# Antibody Fv design against an Alteromonadales antibiotic biosynthesis monooxygenase family protein

Target sequence: MFVVTVKFIVNMTFQAQFMEAAQKQARNSLLLEPECHYFDVCKSQENHNEVFLYEIYETAKAFDEHLMTSHFKSFDQKTSNWIESKKVETYELARSLK

Starting Fv, numbered sequentially along each chain: VH: QVQLVQSGAEVKKPGSSVKVSCKASGYTSDFIYYSWVRQAPGQGLEWMGRIFLFIGSTNYAQKFQGRVTITADKSTSTAYMELSSLRSEDTAVYYCARTNLFFFGGEYEEYWGQGTTVTVSS VL: QSVLTQPPSASGTPGQRVTISCSGSSSNNIFNFANWYQQLPGTAPKLLIYDNNKRPRGVPDRFSGSKSGTSASLAISGLQSEDEADYYCAAYDPKLSATVFGGGIKLTVL

In silico complex, binder last:
Amino acid sequence: MFVVTVKFIVNMTFQAQFMEAAQKQARNSLLLEPECHYFDVCKSQENHNEVFLYEIYETAKAFDEHLMTSHFKSFDQKTSNWIESKKVETYELARSLK
Amino acid sequence: QVQLVQSGAEVKKPGSSVKVSCKASGYTSDFIYYSWVRQAPGQGLEWMGRIFLFIGSTNYAQKFQGRVTITADKSTSTAYMELSSLRSEDTAVYYCARTNLFFFGGEYEEYWGQGTTVTVSS
Amino acid sequence: QSVLTQPPSASGTPGQRVTISCSGSSSNNIFNFANWYQQLPGTAPKLLIYDNNKRPRGVPDRFSGSKSGTSASLAISGLQSEDEADYYCAAYDPKLSATVFGGGIKLTVL
């Protein structure tokens, strides 16, 4: 499986709105994307402006499809002026953890 | 501002291949699509395929599956489209387009190259 | 494969409002994000509208887009002679992971 992590640095003025939007995006991806298997939104305990996303997709192409959804495009446009930075990393899920 | 400059016009024989380049200049990011669109003389736009630069995944229109290959070179900011087994109906202007996937910086942007004329004649 | 249908031509007079349509034939409701392109003679296409109704920077607000079901519309208010061009709708088909263009519509300004 294909793992995507995103680290946001958020403008503190919009932190609450960003958290709400990110959680809505997580619910939409899990509901509307059959190949999105996991999507968590995490807030840093030390740095209130840091938000971390942990996402699991069936394949890299499933992540490509995620970026083409209307709910992702709406999230991206809505939040684009609220963030200071965004770092995306990808990983292969290590198997046999179950 | 991004500019896309495509390689020059080509004249090809049926059965051969063509490879068109598309070089981007200006600020770039890896969260982009390069798309290839062609337009036969007097005809409409026809989408051929795209590459997502960040992960290198490609998607092709069914009509071109098996004949088209889209690649990119991050170090030179250049995308390529190769079409094989050329036929006379492949005569067209070939455009590249570059689309930002994310609204990072607050702007949605899409840029088009000038087009590359490919003529397939016996 | 999804098909986007546009009338072959439309016309209007300067200062008027013109609406250009684009209809999907797919039973998939994938047209949640339609794009519109303008192509002036001898030039590359230019994006006018993305995601149904959004304008990129530099596109005048007299261009507007809308969607209803499997149909999309481009409206041009205050029509100008330089608006004479070919207009294409485009939409993403997630079933095929492909973009589909409409056949294009030639707008004449008289």
């Amino acid at each position: 499986m294909f793992v995507v992590t995103v680290k946001f640095i958020v403008n503190m003025t919009f932190q609450a709105q960003f958290m709400e939007a990110a959680q809505k995006q997580a619910r939409n991806s899990l509901l509307l994307e059959p190949e999105c298997h996991y999507f968590d939104v995490c807030k840093s305990q030390e740095n209130h402006n840091e938000v971390f996303l942990y996402e699991i997709y069936e394949t890299a192409k499933a992540f490509d499809e995620h970026l083409m959804t209307s709910h992702f495009k709406s999230f991206d446009q809505k939040t684009s002026n609220w963030i200071e930075s965004k770092k995306v990393e990808t990983y292969e899920l290590a198997r046999s953890l179950k | 501002q991004v500019q896309l400059v495509q390689s020059g016009a080509e004249v090809k024989k049926p059965g051969s291949s063509v490879k068109v380049s598309c070089k981007a200049s200006g600020y770039t990011s890896d969260f982009i699509y390069y798309s290839w669109v062609r337009q036969a003389p007097g005809q409409g736009l026809e989408w051929m395929g795209r590459i997502f630069l960040f992960i290198g995944s490609t998607n092709y229109a069914q009509k071109f599956q098996g004949r088209v290959t889209i690649t990119a070179d991050k170090s030179t900011s250049t995308a390529y489209m190769e079409l094989s087994s050329l036929r006379s109906e492949d005569t067209a202007v070939y455009y590249c387009a570059r689309t930002n996937l994310f609204f990072f910086g607050g702007e949605y942007e899409e840029y088009w190259g000038q087009g590359t004329t490919v003529t397939v004649s016996s | 494969q999804s098909v986007l249908t546009q009338p072959p031509s439309a016309s209007g007079t300067p200062g008027q409002r013109v609406t250009i349509s684009c209809s999907g034939s797919s039973s998939n409701n994938i047209f949640n994000f339609a794009n519109w392109y303008q192509q002036l003679p001898g030039t590359a296409p230019k994006l006018l509208i993305y995601d149904n109704n959004k304008r990129p920077r530099g596109v005048p607000d007299r261009f507007s887009g809308s969607k209803s079901g499997t149909s999309a519309s481009l409206a041009i208010s205050g029509l100008q002679s330089e608006d004479e061009a070919d207009y294409y709708c485009a939409a993403y088909d997630p079933k095929l992971s492909a973009t589909v263009f409409g056949g294009g519509i030639k707008l004449t300004v008289l």

All structures and effects on binding described here were predicted by computation, not measured.

## Mutant 1

VH Arg50→Val replaced the salt-bridge partner of target Asp64, and VH Ile55→Phe enlarged a residue lying against target Phe2 and Ala60. The pair was predicted to impair binding severely relative to the starting design. No reliable pose emerged. Leaving the aspartate without its countercharge was a plausible cause, as was crowding by the new ring.

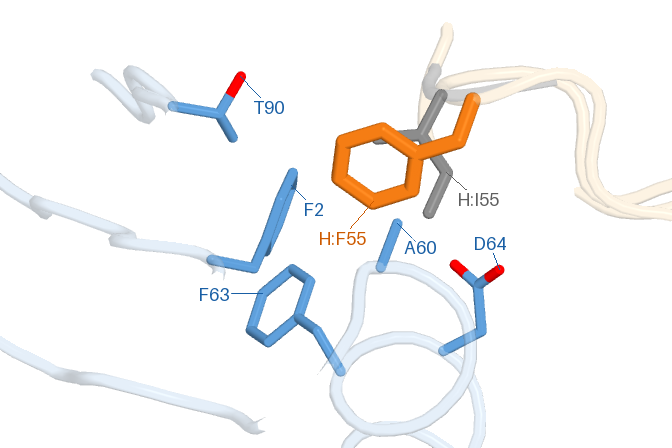
VH Ile55→Phe near target Phe2 and Ala60, with the old side chain gray, the new one orange and target residues blue. These views use one predicted model apiece and draw its polar contacts as dashes; the text follows the consensus of the predictions, so the two can differ.

## Mutant 2

VH Ser57, hydrogen-bonded to target Asp64, and VH Phe102, resting on target Leu67, Phe72, Asp76 and Lys86, both became threonine. The predicted effect was strongly negative, and the Fv could not be placed with confidence. Ser57→Thr kept a hydroxyl, so suspicion fell on Phe102→Thr, which removed a broad nonpolar surface.

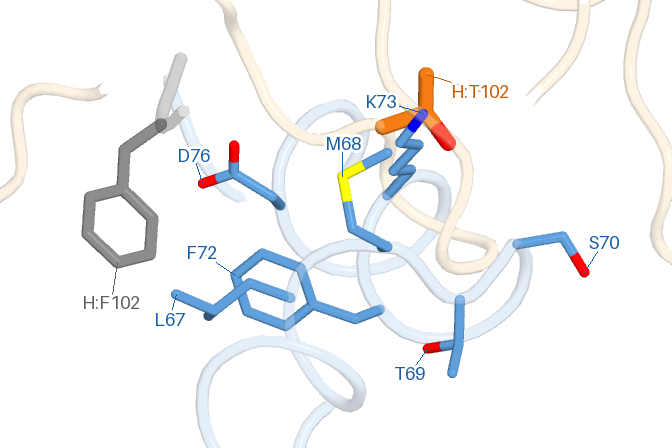
VH Phe102→Thr, laid onto the earlier pose, beside target Leu67, Phe72 and Asp76.

## Mutant 3

VH Tyr33→Phe was paired with VL Asn32→Arg. The tyrosine had hydrogen-bonded to target Asp64 and touched Met68, while the asparagine had grazed target Ser70. Predicted binding fell sharply, leaving no dependable structure. A long, charged arginine may have fitted poorly at the interface edge, but its effect was not separated from that of the lost hydroxyl.

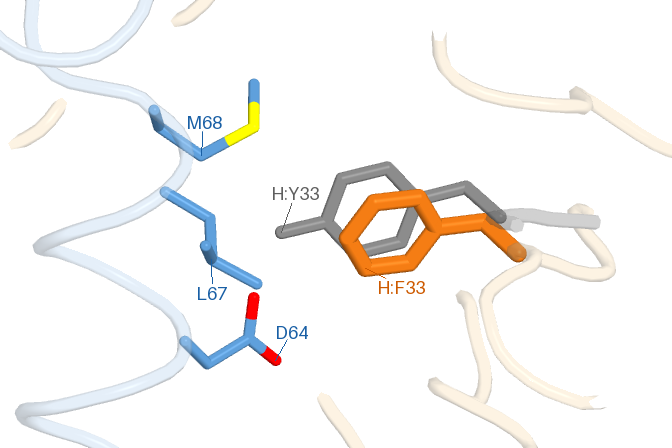
VH Tyr33→Phe beside target Asp64, Leu67 and Met68.

## Mutant 4

VH Phe31→Asn, VL Phe33→Leu and VL Tyr92→Glu replaced three aromatics. The first had touched target Val88, the second target Lys73, and the third target Glu65 and Met68. Together they were predicted to impair binding greatly, and the pose was unresolved. Lost packing probably contributed, and the new glutamate may have repelled target Glu65, to which the tyrosine had hydrogen-bonded.

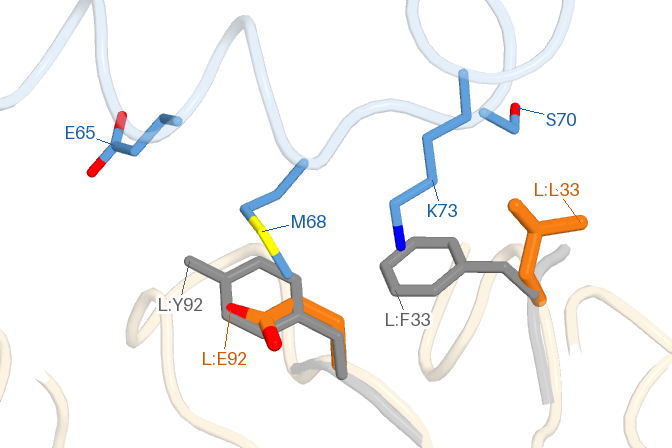
VL Phe33→Leu and Tyr92→Glu near target Glu65, Met68 and Lys73.

## Mutant 5

VH Phe104→Met altered a contact with target Ile83 and Ser85, and VL Asn32→Ile a faint one with target Ser70. A large negative effect was predicted, with no trustworthy pose. Flexible methionine may have been a poor substitute for a flat ring, or isoleucine a poor neighbor for the polar serine.

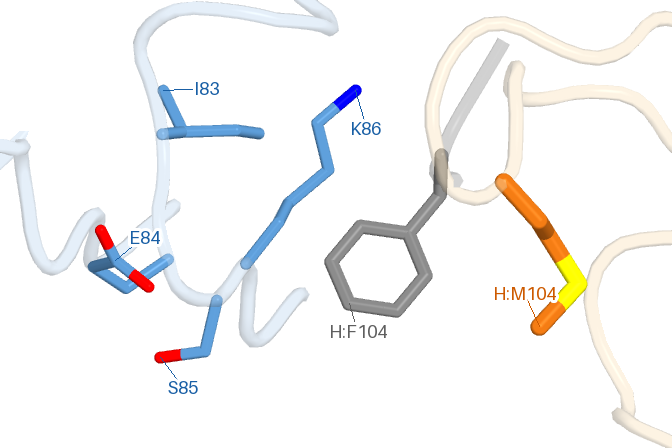
VH Phe104→Met alongside target Ile83 to Lys86.

## Mutant 6

The swaps were VH Leu101→Val, Phe103→Thr and Gly105→Pro, all in CDR-H3. The leucine had brushed target Leu67 and Asp76, the phenylalanine had met target Asp76 through packing and a backbone hydrogen bond, and the glycine had no lasting contact. This combination was predicted to improve binding greatly and became the running best.

VH Val101 settled against target Leu67. VH Thr103 kept the backbone bond, added another hydrogen bond to target Asp76 and touched Ser80, while VH Phe102 reached target Val88. A hydroxyl probably suited the carboxylate better than a ring had. Proline made no steady contact but may have stiffened the loop. No single swap could be credited.

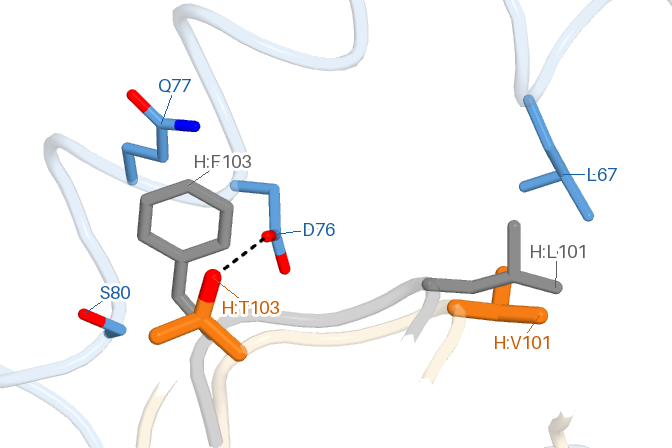
VH Phe103→Thr and Leu101→Val near target Leu67, Asp76 and Ser80.

## Mutant 7

VL Tyr92→Ser and Ser97→Phe changed two hydrogen-bond partners of target Glu65; the tyrosine had also covered target Met68. Against the new running best, the predicted effect was strongly negative. The complex could not be modelled reliably. Serine was probably too short to replace tyrosine, and phenylalanine offered the glutamate no hydroxyl.

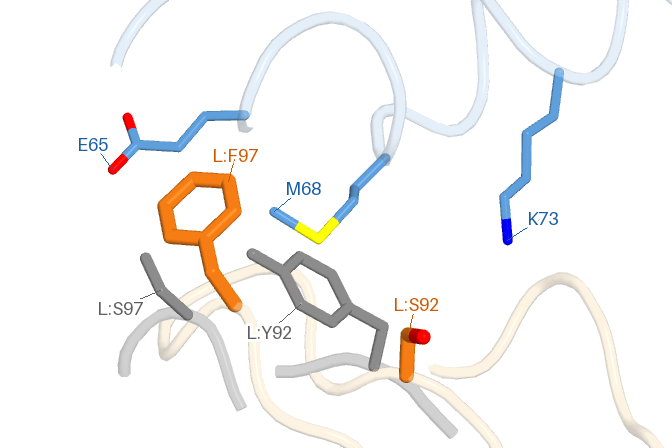
VL Tyr92→Ser and Ser97→Phe near target Glu65 and Met68.

## Mutant 8

VH Tyr33→Phe and Ser57→Thr returned, now together. Both old residues had hydrogen-bonded to target Asp64, and the tyrosine had leaned on target Met68. The pair was predicted to improve binding and was carried forward.

VH Phe33 lost its hydrogen bond but stayed on target Met68. VH Thr57 kept its bond and gained contacts with target Ala60 and Lys61, plausibly through the extra methyl group. Elsewhere, VH Ile55 gained contact with target Phe2 and VL Phe33 with target Thr69, while VH Phe52 left target Asp64. The result pointed to the partner swaps as the trouble in mutants 2 and 3, although the background had since changed.

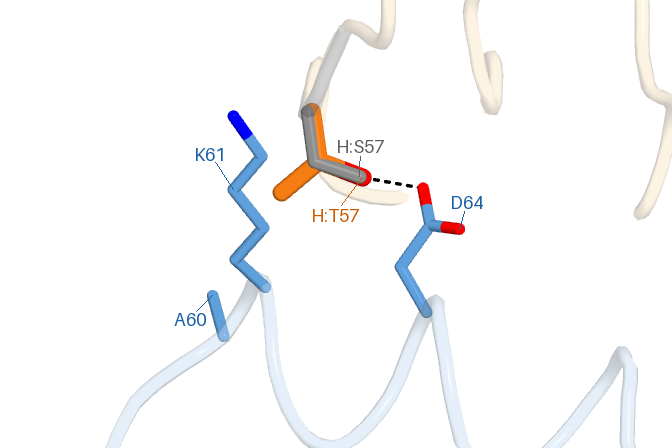
VH Ser57→Thr beside target Ala60, Lys61 and Asp64.

## Mutant 9

VH Phe102→Arg replaced the ring among target Leu67, Phe72, Lys86 and Val88. VH Phe104→Tyr added a hydroxyl to the ring along target Ser80 and Ile83 to Lys86. Binding was predicted to suffer badly. The pose shifted, with the arginine touching only target Lys86 and the tyrosine scarcely reaching target Ser80. This surface seemed to prefer nonpolar rings, though either swap could have dominated.

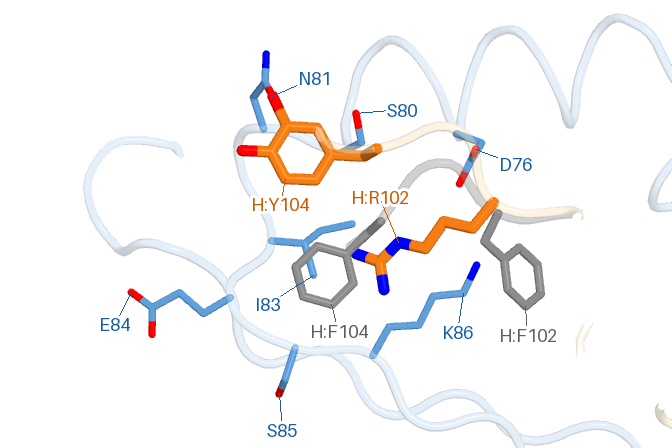
VH Phe104→Tyr and Phe102→Arg near target Ser80, Ile83 and Lys86.

## Mutant 10

VL Phe33→Met changed a residue spanning target Thr69, Ser70 and Lys73, and VL Pro94→Ser one that skimmed target Glu65. The predicted effect was neutral, so the running best stood. Methionine only grazed target Lys73, and serine remained as marginal as proline, suggesting that these contacts contributed little.

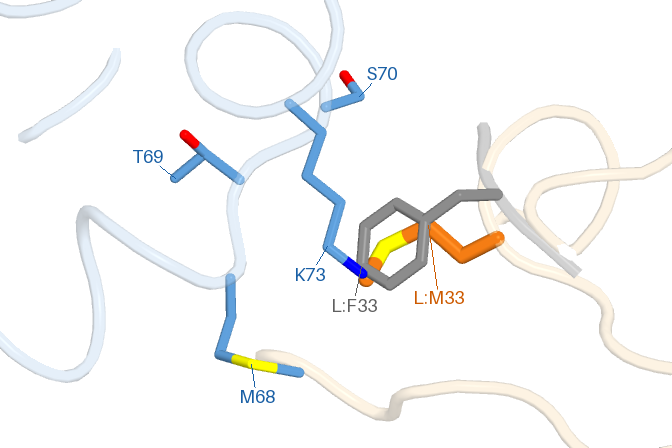
VL Phe33→Met near target Thr69, Ser70 and Lys73.

## Mutant 11

VL Phe33→Met, at the same patch, was combined with VL Lys54→Asn, where lysine had lain against target Gln77 and hydrogen-bonded to it. Predicted binding was essentially unchanged, and neither swap was kept. Methionine touched target Ser70 and Lys73 and asparagine preserved the hydrogen bond, so both appeared adequate substitutes.

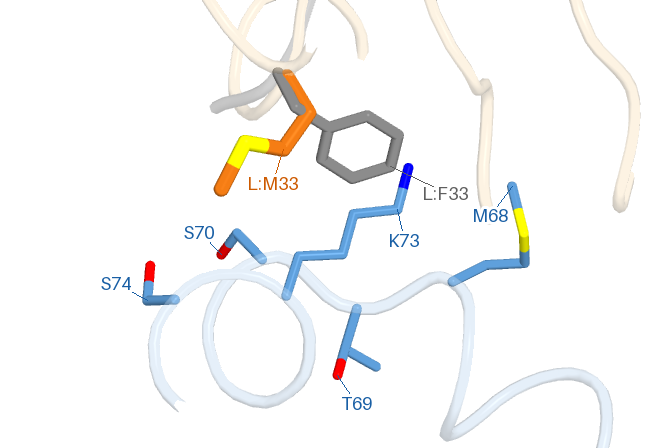
VL Phe33→Met beside target Ser70, Lys73 and Ser74.

## Mutant 12

VH Glu109→Lys reversed a charge with no persistent target contact, while VL Lys54→Asn again changed a partner of target Gln77. No appreciable effect was predicted, and the running best remained. The new lysine stayed uninvolved and the asparagine held the hydrogen bond. VL Phe33 lost target Thr69 and Ser70, perhaps offset by VL Asp51 meeting target Lys73.

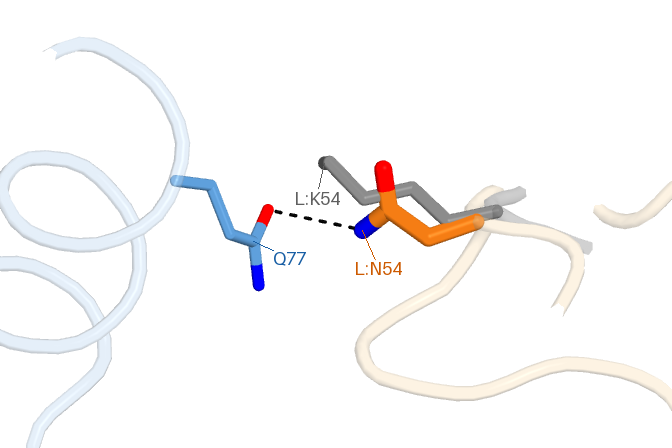
VL Lys54→Asn beside target Gln77.

## Mutant 13

VH Thr103→Gly removed the side chain facing target Asp76 and Ser80. It came with VL Phe33→Asp, at target Thr69, Ser70 and Lys73, and VL Lys54→Asn, at target Gln77. The predicted effect was negative.

Glycine kept only the backbone bond to target Asp76, aspartate hydrogen-bonded to the backbone of target Ser70, and asparagine hardly reached target Gln77. Since both VL positions had tolerated swaps, losing the threonine was a likely cause, though the new charge could also have mattered.

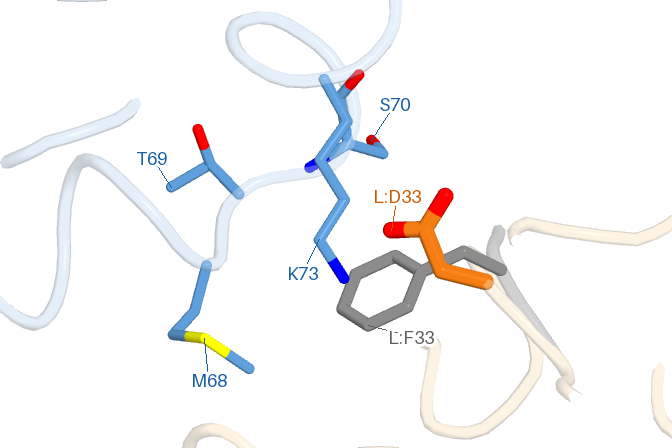
VL Phe33→Asp near target Thr69, Ser70 and Lys73.

## Mutant 14

VH Phe52→Trp, Phe54→Asn and Thr103→His were made together. The first position had contacted target Phe63 and Leu67, the second target Thr90, and the third target Asp76 and Ser80. The set was predicted to impair binding heavily.

Tryptophan kept target Phe63 but traded Leu67 for Asp64, and neither asparagine nor histidine held a contact. Other packing also disappeared, including VH Arg50 against target Met68. The cost probably reflected several losses at once.

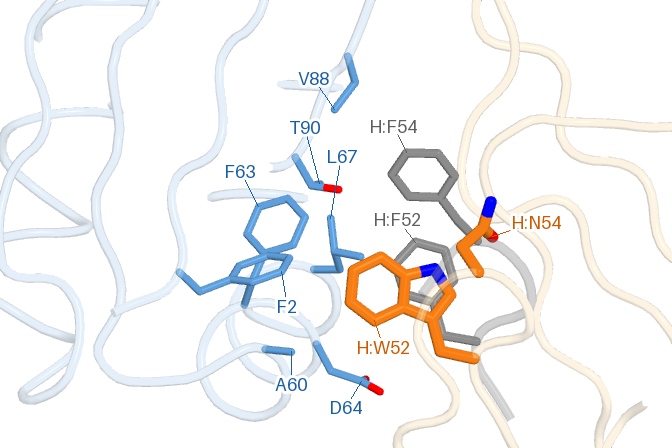
VH Phe52→Trp and Phe54→Asn near target Phe63, Asp64, Leu67 and Thr90.

## Mutant 15

VL Asp51→Ser shortened a hydrogen-bond partner of target Gln77, and VL Tyr92→Ile replaced the ring at target Glu65 and Met68. The predicted penalty was large, and no convincing pose was found. Every mutant lacking VL Tyr92 had fared similarly, suggesting that its ring and hydroxyl mattered, although it was never changed alone.

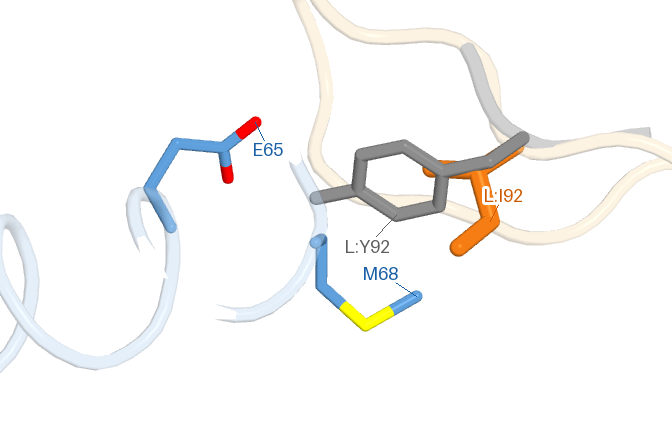
VL Tyr92→Ile, laid onto the earlier pose, beside target Glu65 and Met68.

## Mutant 16

VL Ile30→Gly trimmed a residue with no stable contact, and VL Phe33→Met again replaced the ring at target Thr69, Ser70 and Lys73. Predicted binding stayed about level, and the swaps were not adopted. Glycine remained uninvolved and methionine retained target Ser70 and Lys73, consistent with a tolerant edge of the interface.

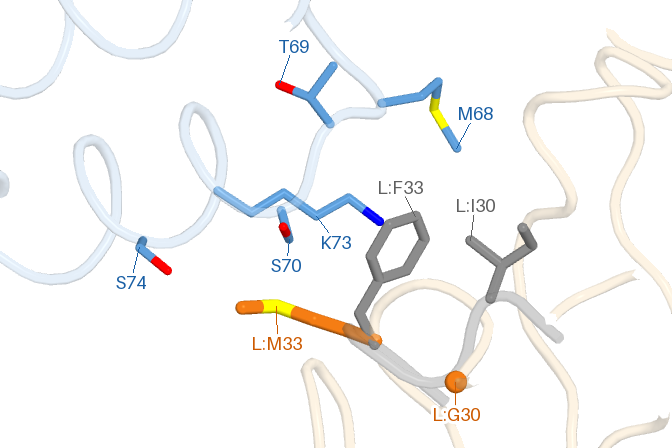
VL Phe33→Met and Ile30→Gly with target Thr69, Ser70 and Lys73.

## The final design and what the target wants

Mutant 8 was the best overall, with predicted binding far better than at the start and a confidently modelled interface. It carried VH Tyr33→Phe, Ser57→Thr, Leu101→Val, Phe103→Thr and Gly105→Pro, with VL unchanged.

Final sequence: VH: QVQLVQSGAEVKKPGSSVKVSCKASGYTSDFIFYSWVRQAPGQGLEWMGRIFLFIGTTNYAQKFQGRVTITADKSTSTAYMELSSLRSEDTAVYYCARTNVFTFPGEYEEYWGQGTTVTVSS VL: QSVLTQPPSASGTPGQRVTISCSGSSSNNIFNFANWYQQLPGTAPKLLIYDNNKRPRGVPDRFSGSKSGTSASLAISGLQSEDEADYYCAAYDPKLSATVFGGGIKLTVL

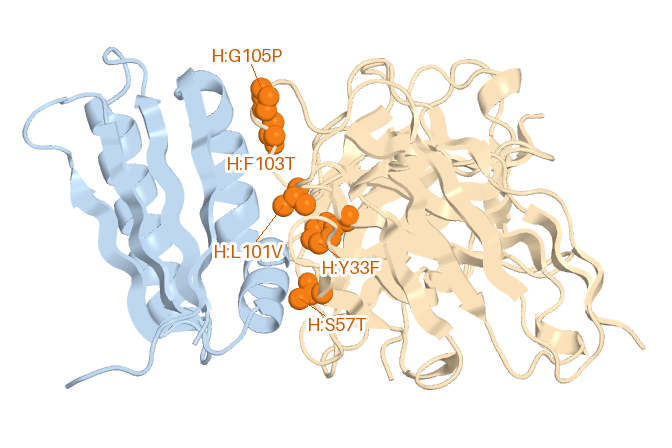
The final complex, with the target pale blue, the Fv pale orange and side chains that differ from the start as orange spheres.

The predictions favored nonpolar rings in CDR-H3: VH Phe102 between the target's Leu67/Phe72 surface and its Lys86/Val88 strand, and VH Phe104 along target Ile83 to Lys86. Between them, they favored a small hydrogen-bonding side chain, VH Thr103, for target Asp76, accompanied by VH Val101 and Pro105. VH Phe33, Phe52 and Phe54 supplied further packing.

The other acidic sites also favored polar partners: VH Arg50, Thr57 and Asn59 for target Asp64, and VL Tyr92 and Ser97 for target Glu65. Methionine at VL 33 and asparagine at VL 54 were tolerated without predicted gain.

The predictions argued against stripping those acids of their partners, putting polar or charged residues at VH 102, or replacing VH Phe104 or VL Tyr92. Because every mutant combined swaps, these preferences for individual positions remained inferences.